Side-chain replacements in a nanobody designed against a poly(3-hydroxybutyrate) depolymerase

A binder at this site must cover a largely nonpolar surface of methionine, leucine, proline and aromatic side chains while accommodating the charged and polar groups beside it. The target is a poly(3-hydroxybutyrate) depolymerase from Gammaproteobacteria, possibly one domain of it, and the binder is a nanobody (VHH). All structures and binding outcomes described here are computed, not measured.

Target sequence: MSRIQIHRAHAMDHEHALRVADELAREMTAHYDFEWHWEGERLKLRRTGLKGEVAVNPQDIGVDLELGMMLRPFKGRIEQEVVRQLEAILKRHS

Starting nanobody: QVQLVESGGGLVQAGGSLRLSCAASGSISGFNPMGWYRQAPGKQRELVAAIIFNGLIYYADSVKGRFTLSRDNAKNTVYLQMNSLKPEDTAVYYCNVEADGSYWGQGTQVTVSS

This is the structural model for those sequences.
């Protein structure tokens, strides 16, 4: 199983950081048809061949994705896109 | 549950062409990842071509430029057009769909003679 793990620092208060994570989920859904729901302060993501979560911590946001066998060749492209989206959103809220 | 029906295999001379079909039925949508694997005798199963939920298509280096994957979302069917076939393409080809689990077809034999 291939994994993508991304962490980015933030200086936002907690409620603001949760809104940013929600915005990331909405943008991912617009492009990739993901299902998601909140479990406490973790956003659970699911799509066939992929599952993951976004964790909102006091000083960073973490994204953890597990890729199924068919998606492994796409790992680099998926990682690049998530990094780009997360960094763009964080810049807008800085 | 998902059921897969593969067709199109057979015996062909080197340089020839075959078109494989895989029709999926059951609890799936047009966004489920679908693809083809192959397994030659004594070798591990390898991914040949796949299409995923954002329309990206992957081809193994050994088949790029010769094989074309396409998808008919209305029929939940993927096609693998195999041109310029070589003896090393000889294998059992398996369709795979990722849904609430991983589903596989029964396999279709492709044999390329020199």
């Amino acid at each position: 199983m291939s994994r993508i793990q991304i962490h980015r620092a933030h200086a936002m208060d907690h409620e603001h950081a949760l809104r940013v994570a929600d915005e990331l989920a909405r943008e991912m859904t617009a492009h990739y048809d993901f299902e998601w729901h909140w479990e406490g302060e973790r956003l659970k993501l699911r799509r066939t061949g992929l599952k993951g979560e976004v964790a909102v911590n006091p000083q960073d946001i973490g994204v953890d994705l597990e890729l199924g066998m068919m998606l492994r060749p796409f790992k680099g492209r998926i990682e690049q896109e998530v990094v780009r989206q997360l960094e763009a959103i964080l810049k807008r809220h800085s | 549950q998902v059921q897969l029906v593969e067709s199109g295999g057979g015996l062909v001379q080197a340089g020839g062409s075959l078109r494989l079909s895989c029709a999926a039925s059951g609890s799936i949508s047009g966004f489920n990842p679908m693809g083809w694997y192959r397994q030659a005798p004594g070798k591990q199963r390898e991914l040949v071509a796949a299409i995923i939920f954002n329309g990206l298509i992957y081809y193994a280096d050994s088949v790029k430029g010769r094989f074309t994957l396409s998808r008919d979302n209305a029929k939940n069917t993927v096609y693998l057009q195999m041109n310029s076939l070589k003896p090393e393409d000889t294998a059992v080809y398996y369709c795979n769909v990722e849904a609430d689990g991983s589903y596989w077809g029964q396999g279709t034999q492709v044999t390329v003679s020199s």

Numbering is sequential along each chain and follows no antibody scheme. The target's site comprises helical residues, including Tyr32, Met69, Met70, Leu71, Pro73, Phe74 and Arg77, together with Arg47 on a strand and Asp33, Phe34 and Thr48 in loops. Every replacement is made in the binder, and each candidate is compared with the baseline, the best design up to that point.

1. Histidine in place of Tyr58 is predicted to improve binding. Both rings at this CDR2 position lie against target Pro73 and Phe74, so the contacts do not explain the gain, although a smaller ring may sit more comfortably there. This candidate becomes the baseline.

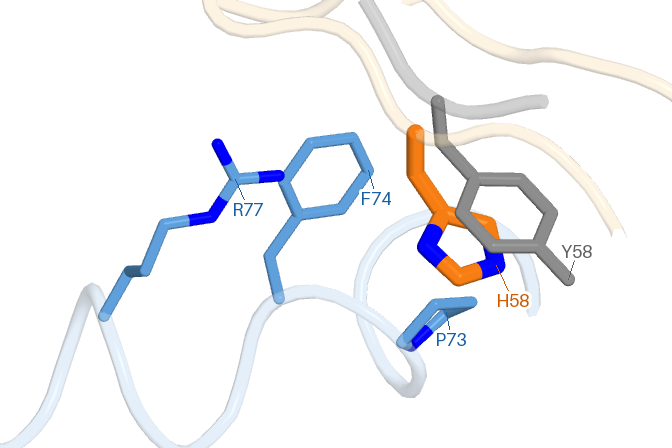
Histidine in place of Tyr58 near target Pro73, Phe74 and Arg77, with the old side chain gray, the new one orange and target residues blue. These views use one predicted model apiece and draw its polar contacts as dashes; the text follows the consensus of the predictions, so the two can differ.

2. Predicted affinity class for histidine in place of Ala50: severely compromised. The alanine methyl in CDR2 rests against target Met70 and Phe74, whereas the candidate cannot be placed reliably on the target. An imidazole ring probably needs more room than is available. Ala50 stays.

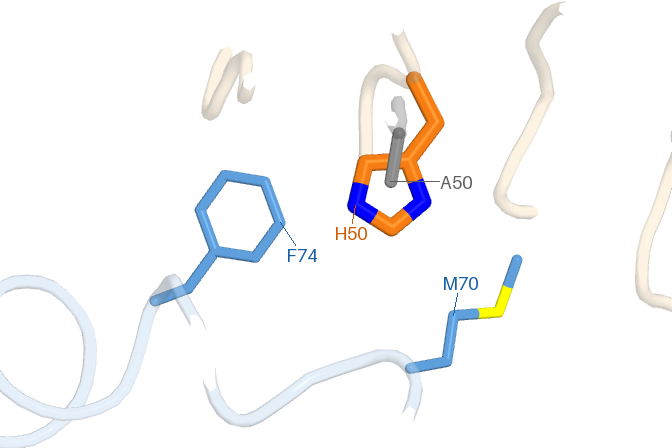
Histidine in place of Ala50, with target Met70 and Phe74.

3. The variant with tyrosine in place of Ala50, set against the baseline, is predicted to be a much weaker binder. Again no dependable binding arrangement emerges. Tyrosine could suit target Met70 and Phe74 chemically, so its bulk is the likelier obstacle. The baseline is unchanged.

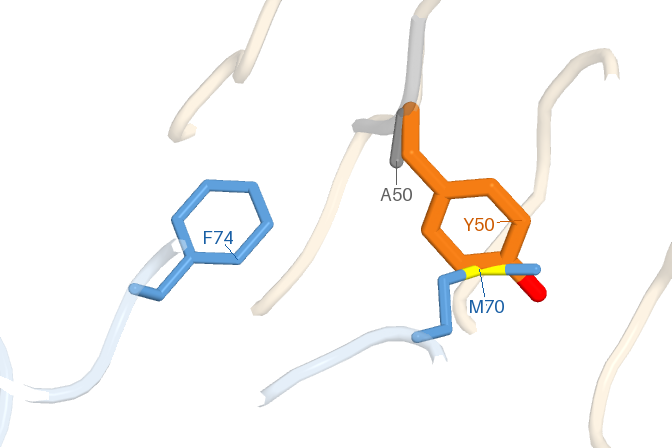
Tyrosine in place of Ala50, laid onto the earlier design's pose, with target Met70 and Phe74.

4. Leucine in place of Glu98 is predicted to be beneficial for binding. In CDR3, glutamate contacts target Met70; leucine keeps that contact and adds Thr48, to which binder Ala99 now forms a backbone hydrogen bond. Binder Pro33 loses target Met70, and binder Ile52 loses target Leu71. A hydrocarbon side chain plausibly suits the methionine better than a carboxylate, which is costly to strip of water. Leu98 is carried forward.

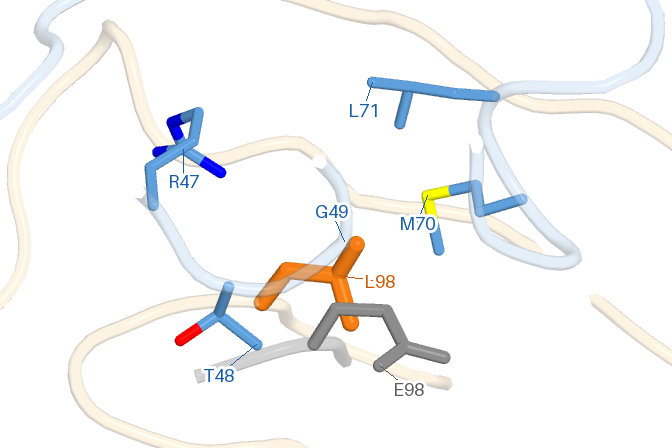
Leucine in place of Glu98, with target Arg47, Thr48, Gly49, Met70 and Leu71.

5. Should the binder carry leucine in place of Phe53, its affinity is expected to fall sharply. The CDR2 phenyl ring touches target Tyr32, Arg47 and Leu71, while the leucine candidate has no well-defined bound position. Hydrophobicity alone appears insufficient: a flat ring can also stack with aromatic and guanidinium groups. Phe53 is retained.

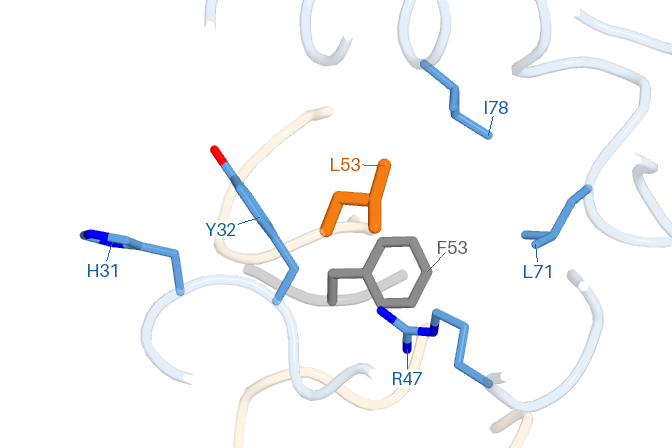
Leucine in place of Phe53, with target His31, Tyr32, Arg47, Leu71 and Ile78.

6. Isoleucine in place of Ala99 greatly weakens predicted binding. The CDR3 backbone hydrogen bond to target Thr48 survives. Binder Phe31 even regains a backbone hydrogen bond to target Arg47, and binder Ile52 regains target Leu71. These contacts leave the loss unexplained, though a larger side chain may strain the loop. Ala99 stays.

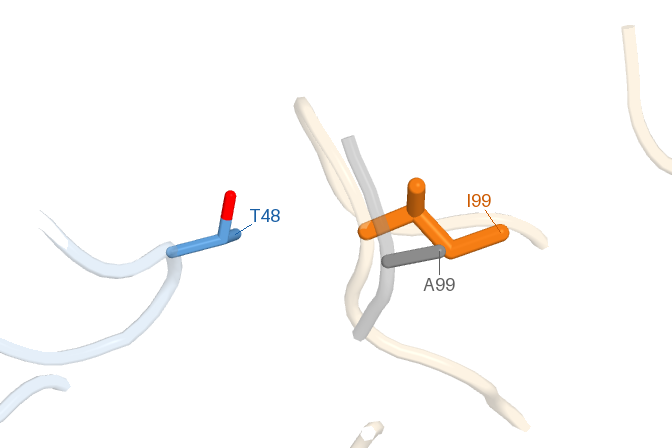
Isoleucine in place of Ala99, with target Thr48.

7. Predicted affinity class for glutamate in place of Pro33: compromised. Proline in CDR1 contacts target Leu71; glutamate instead touches Met70 and forms a salt bridge with target Arg47. The ion pair may not repay the loss of proline's rigidity and nonpolar contact. The baseline keeps Pro33.

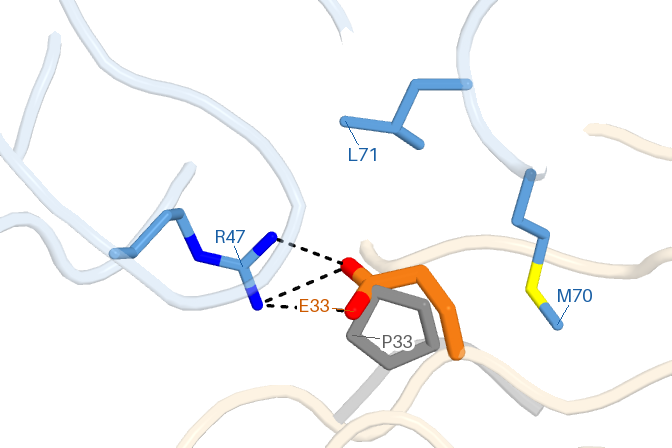
Glutamate in place of Pro33, with target Arg47, Met70 and Leu71.

8. The variant with valine in place of Phe53 is modelled as a far weaker binder than the baseline. Valine trades target Tyr32, Arg47 and Leu71 for Phe34, and the nanobody shifts. Binder Ile52 and Leu56 reach target Ile78, and Leu56 also meets Tyr32, but binder Pro33, Tyr37 and Ala50 lose target Leu71, Met69 and Met70, respectively. The ring thus seems to help position the whole binder, and it is kept.

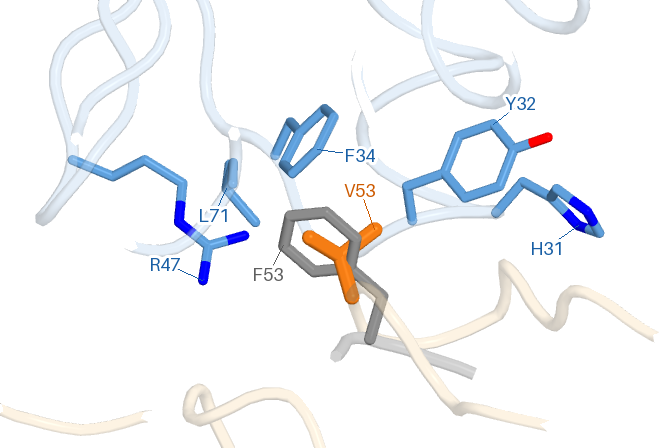
Valine in place of Phe53, with target His31, Tyr32, Phe34, Arg47 and Leu71.

9. Threonine in place of Ser29, with glutamate in place of Leu98, is predicted to be detrimental to binding. Neither residue at CDR1 position 29 contacts the target persistently. Glu98 keeps target Met70 but loses Thr48, and the Ala99 hydrogen bond and the binder Tyr37 contact with target Met69 disappear. Binder Pro33 and Ile52 recover their earlier contacts. This largely reverses candidate 4, making position 98 the probable cause. Neither replacement is kept.

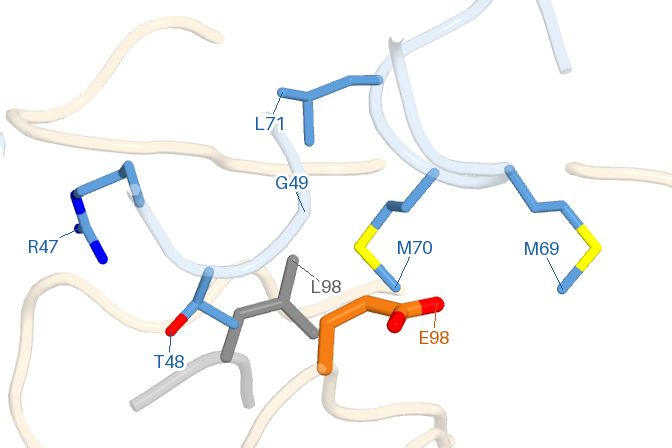
Glutamate in place of Leu98, with target Arg47, Thr48, Gly49, Met69, Met70 and Leu71.

10. Should the binder carry aspartate in place of Ala99, its predicted affinity drops steeply. Alanine's backbone bonds to target Thr48, but the aspartate candidate yields no trustworthy complex. Taken with isoleucine, this suggests that the position tolerates little beyond a methyl group, whether charged or nonpolar. The baseline stands.

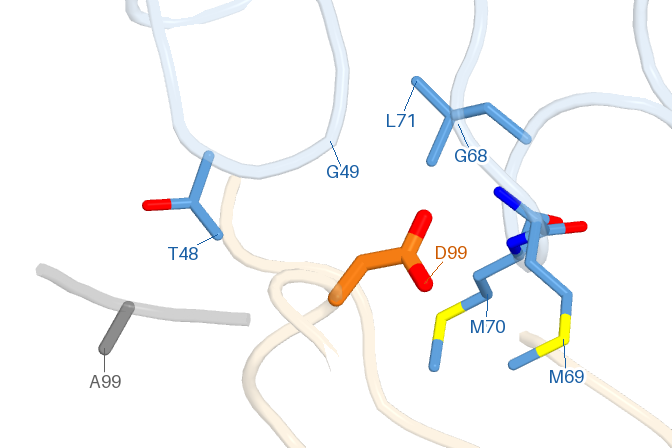
Aspartate in place of Ala99, laid onto the earlier design's pose, with target Thr48, Gly49, Gly68, Met69, Met70 and Leu71.

11. Threonine in place of Phe31, with aspartate in place of Asn32, is predicted to improve binding. In CDR1, Phe31 lies against target Asp33, which threonine only grazes. Asn32 scarcely reaches target Arg47, whereas aspartate forms a salt bridge with it. Charge pairing with Pro33 left intact is a plausible benefit, as is withdrawing a phenyl ring from a carboxylate, but neither replacement is tested alone. Both enter the baseline.

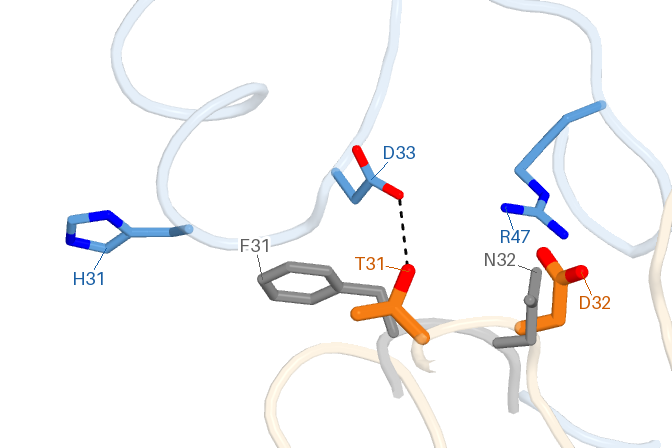
Threonine in place of Phe31 and aspartate in place of Asn32, with target His31, Asp33 and Arg47.

12. Predicted affinity class for leucine in place of Ala50: severely compromised. Alanine's contacts with target Met70 and Phe74 give way to an uncertain binding arrangement. An aliphatic side chain fares as poorly as the rings, which points to size as the limit. Ala50 remains.

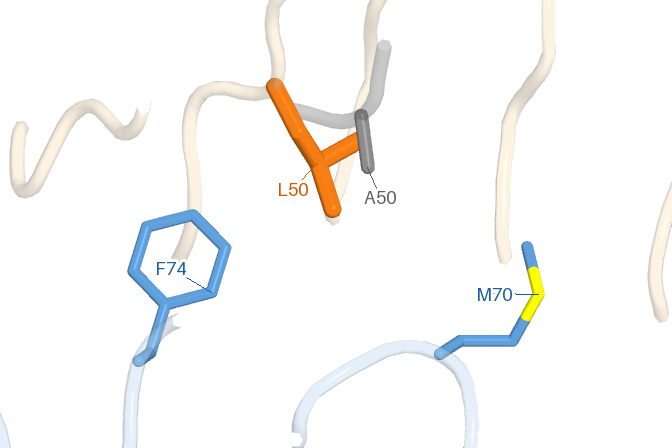
Leucine in place of Ala50, with target Met70 and Phe74.

13. The variant with threonine in place of Ile57 and glutamate in place of Leu98 is predicted to bind much more weakly than the baseline. CDR2 position 57 keeps its backbone hydrogen bond to target Arg77. Position 98 keeps target Met70 but loses Thr48 and its backbone hydrogen bond to Arg47. Binder Tyr37, Phe53 and Ala99 lose target Met69, Phe34 and Thr48, respectively, while binder Thr31 and Asp32 gain hydrogen bonds to target Arg47 and Thr48. Glutamate is again suspect, although Thr57 may contribute. Neither is adopted.

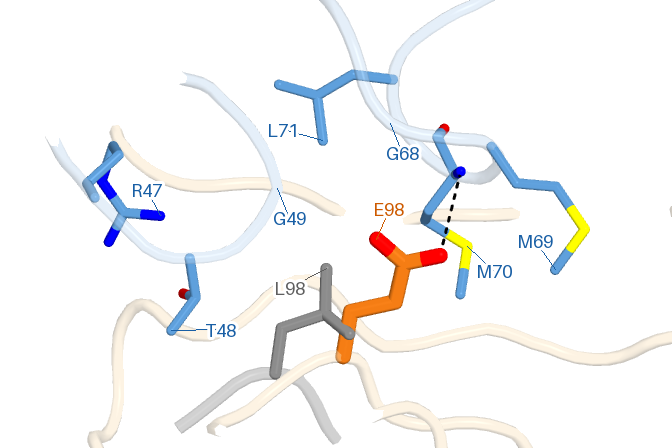
Glutamate in place of Leu98, with target Arg47, Thr48, Gly49, Gly68, Met69, Met70 and Leu71.

14. Aspartate in place of Gly35, with serine in place of Ala50, is predicted to be strongly detrimental to binding. Gly35 in CDR1 just brushes target Met70, and Ala50 contacts Met70 and Phe74; the candidate's placement is unresolved. Both replacements bring polar groups toward a nonpolar patch, and either could be responsible. The baseline is retained.

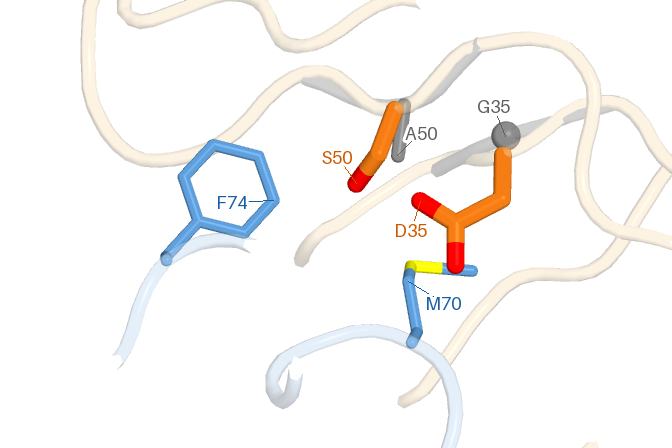
Aspartate in place of Gly35 and serine in place of Ala50, laid onto the earlier design's pose, with target Met70 and Phe74.

15. Should the binder carry tyrosine in place of Pro33 and valine in place of Ile57, its affinity is expected to fall markedly. Position 33 exchanges target Leu71 for Met70 and Phe74, while Val57 preserves the backbone bond to Arg77. Binder Tyr37, Ala50 and Phe53 lose target Met69, Met70 and Phe34, respectively, although Phe53 gains Ile78 and binder Leu56 gains Arg77. Tyrosine may crowd its neighbors, but its effect is not isolated. Neither replacement is kept.

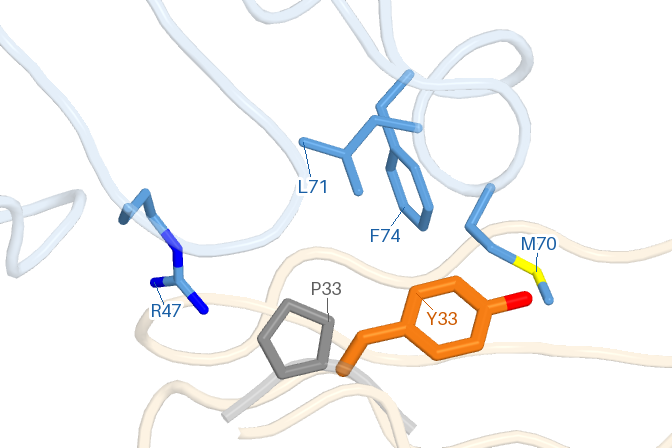
Tyrosine in place of Pro33, with target Arg47, Met70, Leu71 and Phe74.

16. Glutamine in place of Phe53, with methionine in place of His58, greatly weakens predicted binding. In the baseline, Phe53 spans target Tyr32, Phe34, Arg47 and Leu71, and His58 meets Pro73 and Phe74. Without these rings, no credible complex is obtained. Candidates 5 and 8 suggest that losing Phe53 could suffice, leaving methionine's effect unknown. The baseline holds.

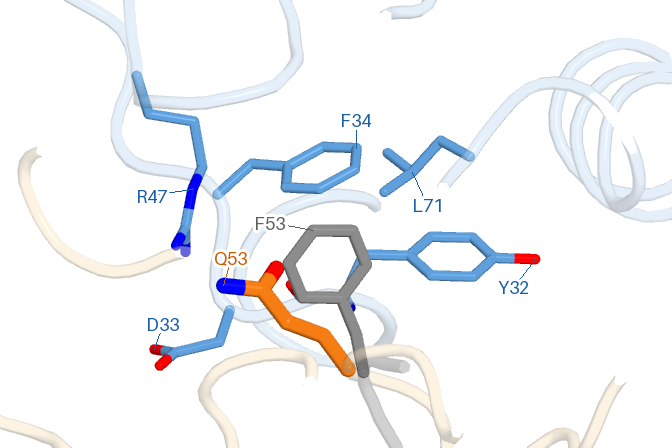
Glutamine in place of Phe53, laid onto the earlier design's pose, with target Tyr32, Asp33, Phe34, Arg47 and Leu71.

The best design overall is candidate 11, which differs from the start by Thr31, Asp32, His58 and Leu98. It is predicted to bind far better than the starting nanobody, with moderate confidence in the modelled interface.

Final nanobody: QVQLVESGGGLVQAGGSLRLSCAASGSISGTDPMGWYRQAPGKQRELVAAIIFNGLIHYADSVKGRFTLSRDNAKNTVYLQMNSLKPEDTAVYYCNVLADGSYWGQGTQVTVSS

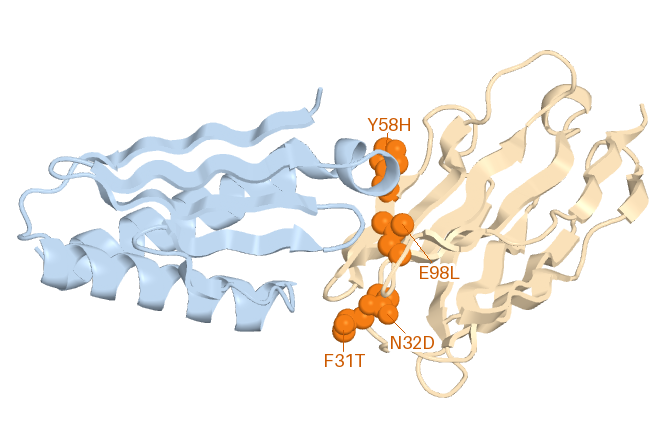
The final complex, with the target pale blue, the binder pale orange and side chains that differ from the start as orange spheres.

The predictions favor close nonpolar coverage of the target's helical patch. Binder Tyr37 and Trp104 meet target Met69, Asn96 meets Met70, Pro33 and Ile52 meet Leu71, and Leu47, Ile52, Leu56 and His58 cover Pro73 and Phe74, though several of these positions are never varied. The clearest preferences are for phenylalanine at 53, a side chain as small as alanine at 50 and 99, proline at 33, leucine over glutamate at 98, and histidine over tyrosine at 58.

Polar interactions border this patch. Binder Asp32, favored together with Thr31, pairs with target Arg47, and the binder's backbone forms hydrogen bonds from position 57 to Arg77, from 98 to Arg47, and from 99 and 101 to Thr48. The predictions argue against enlarging positions 50 or 99, giving up the ring at 53, or placing a carboxylate against target Met70, even when it also gains a salt bridge.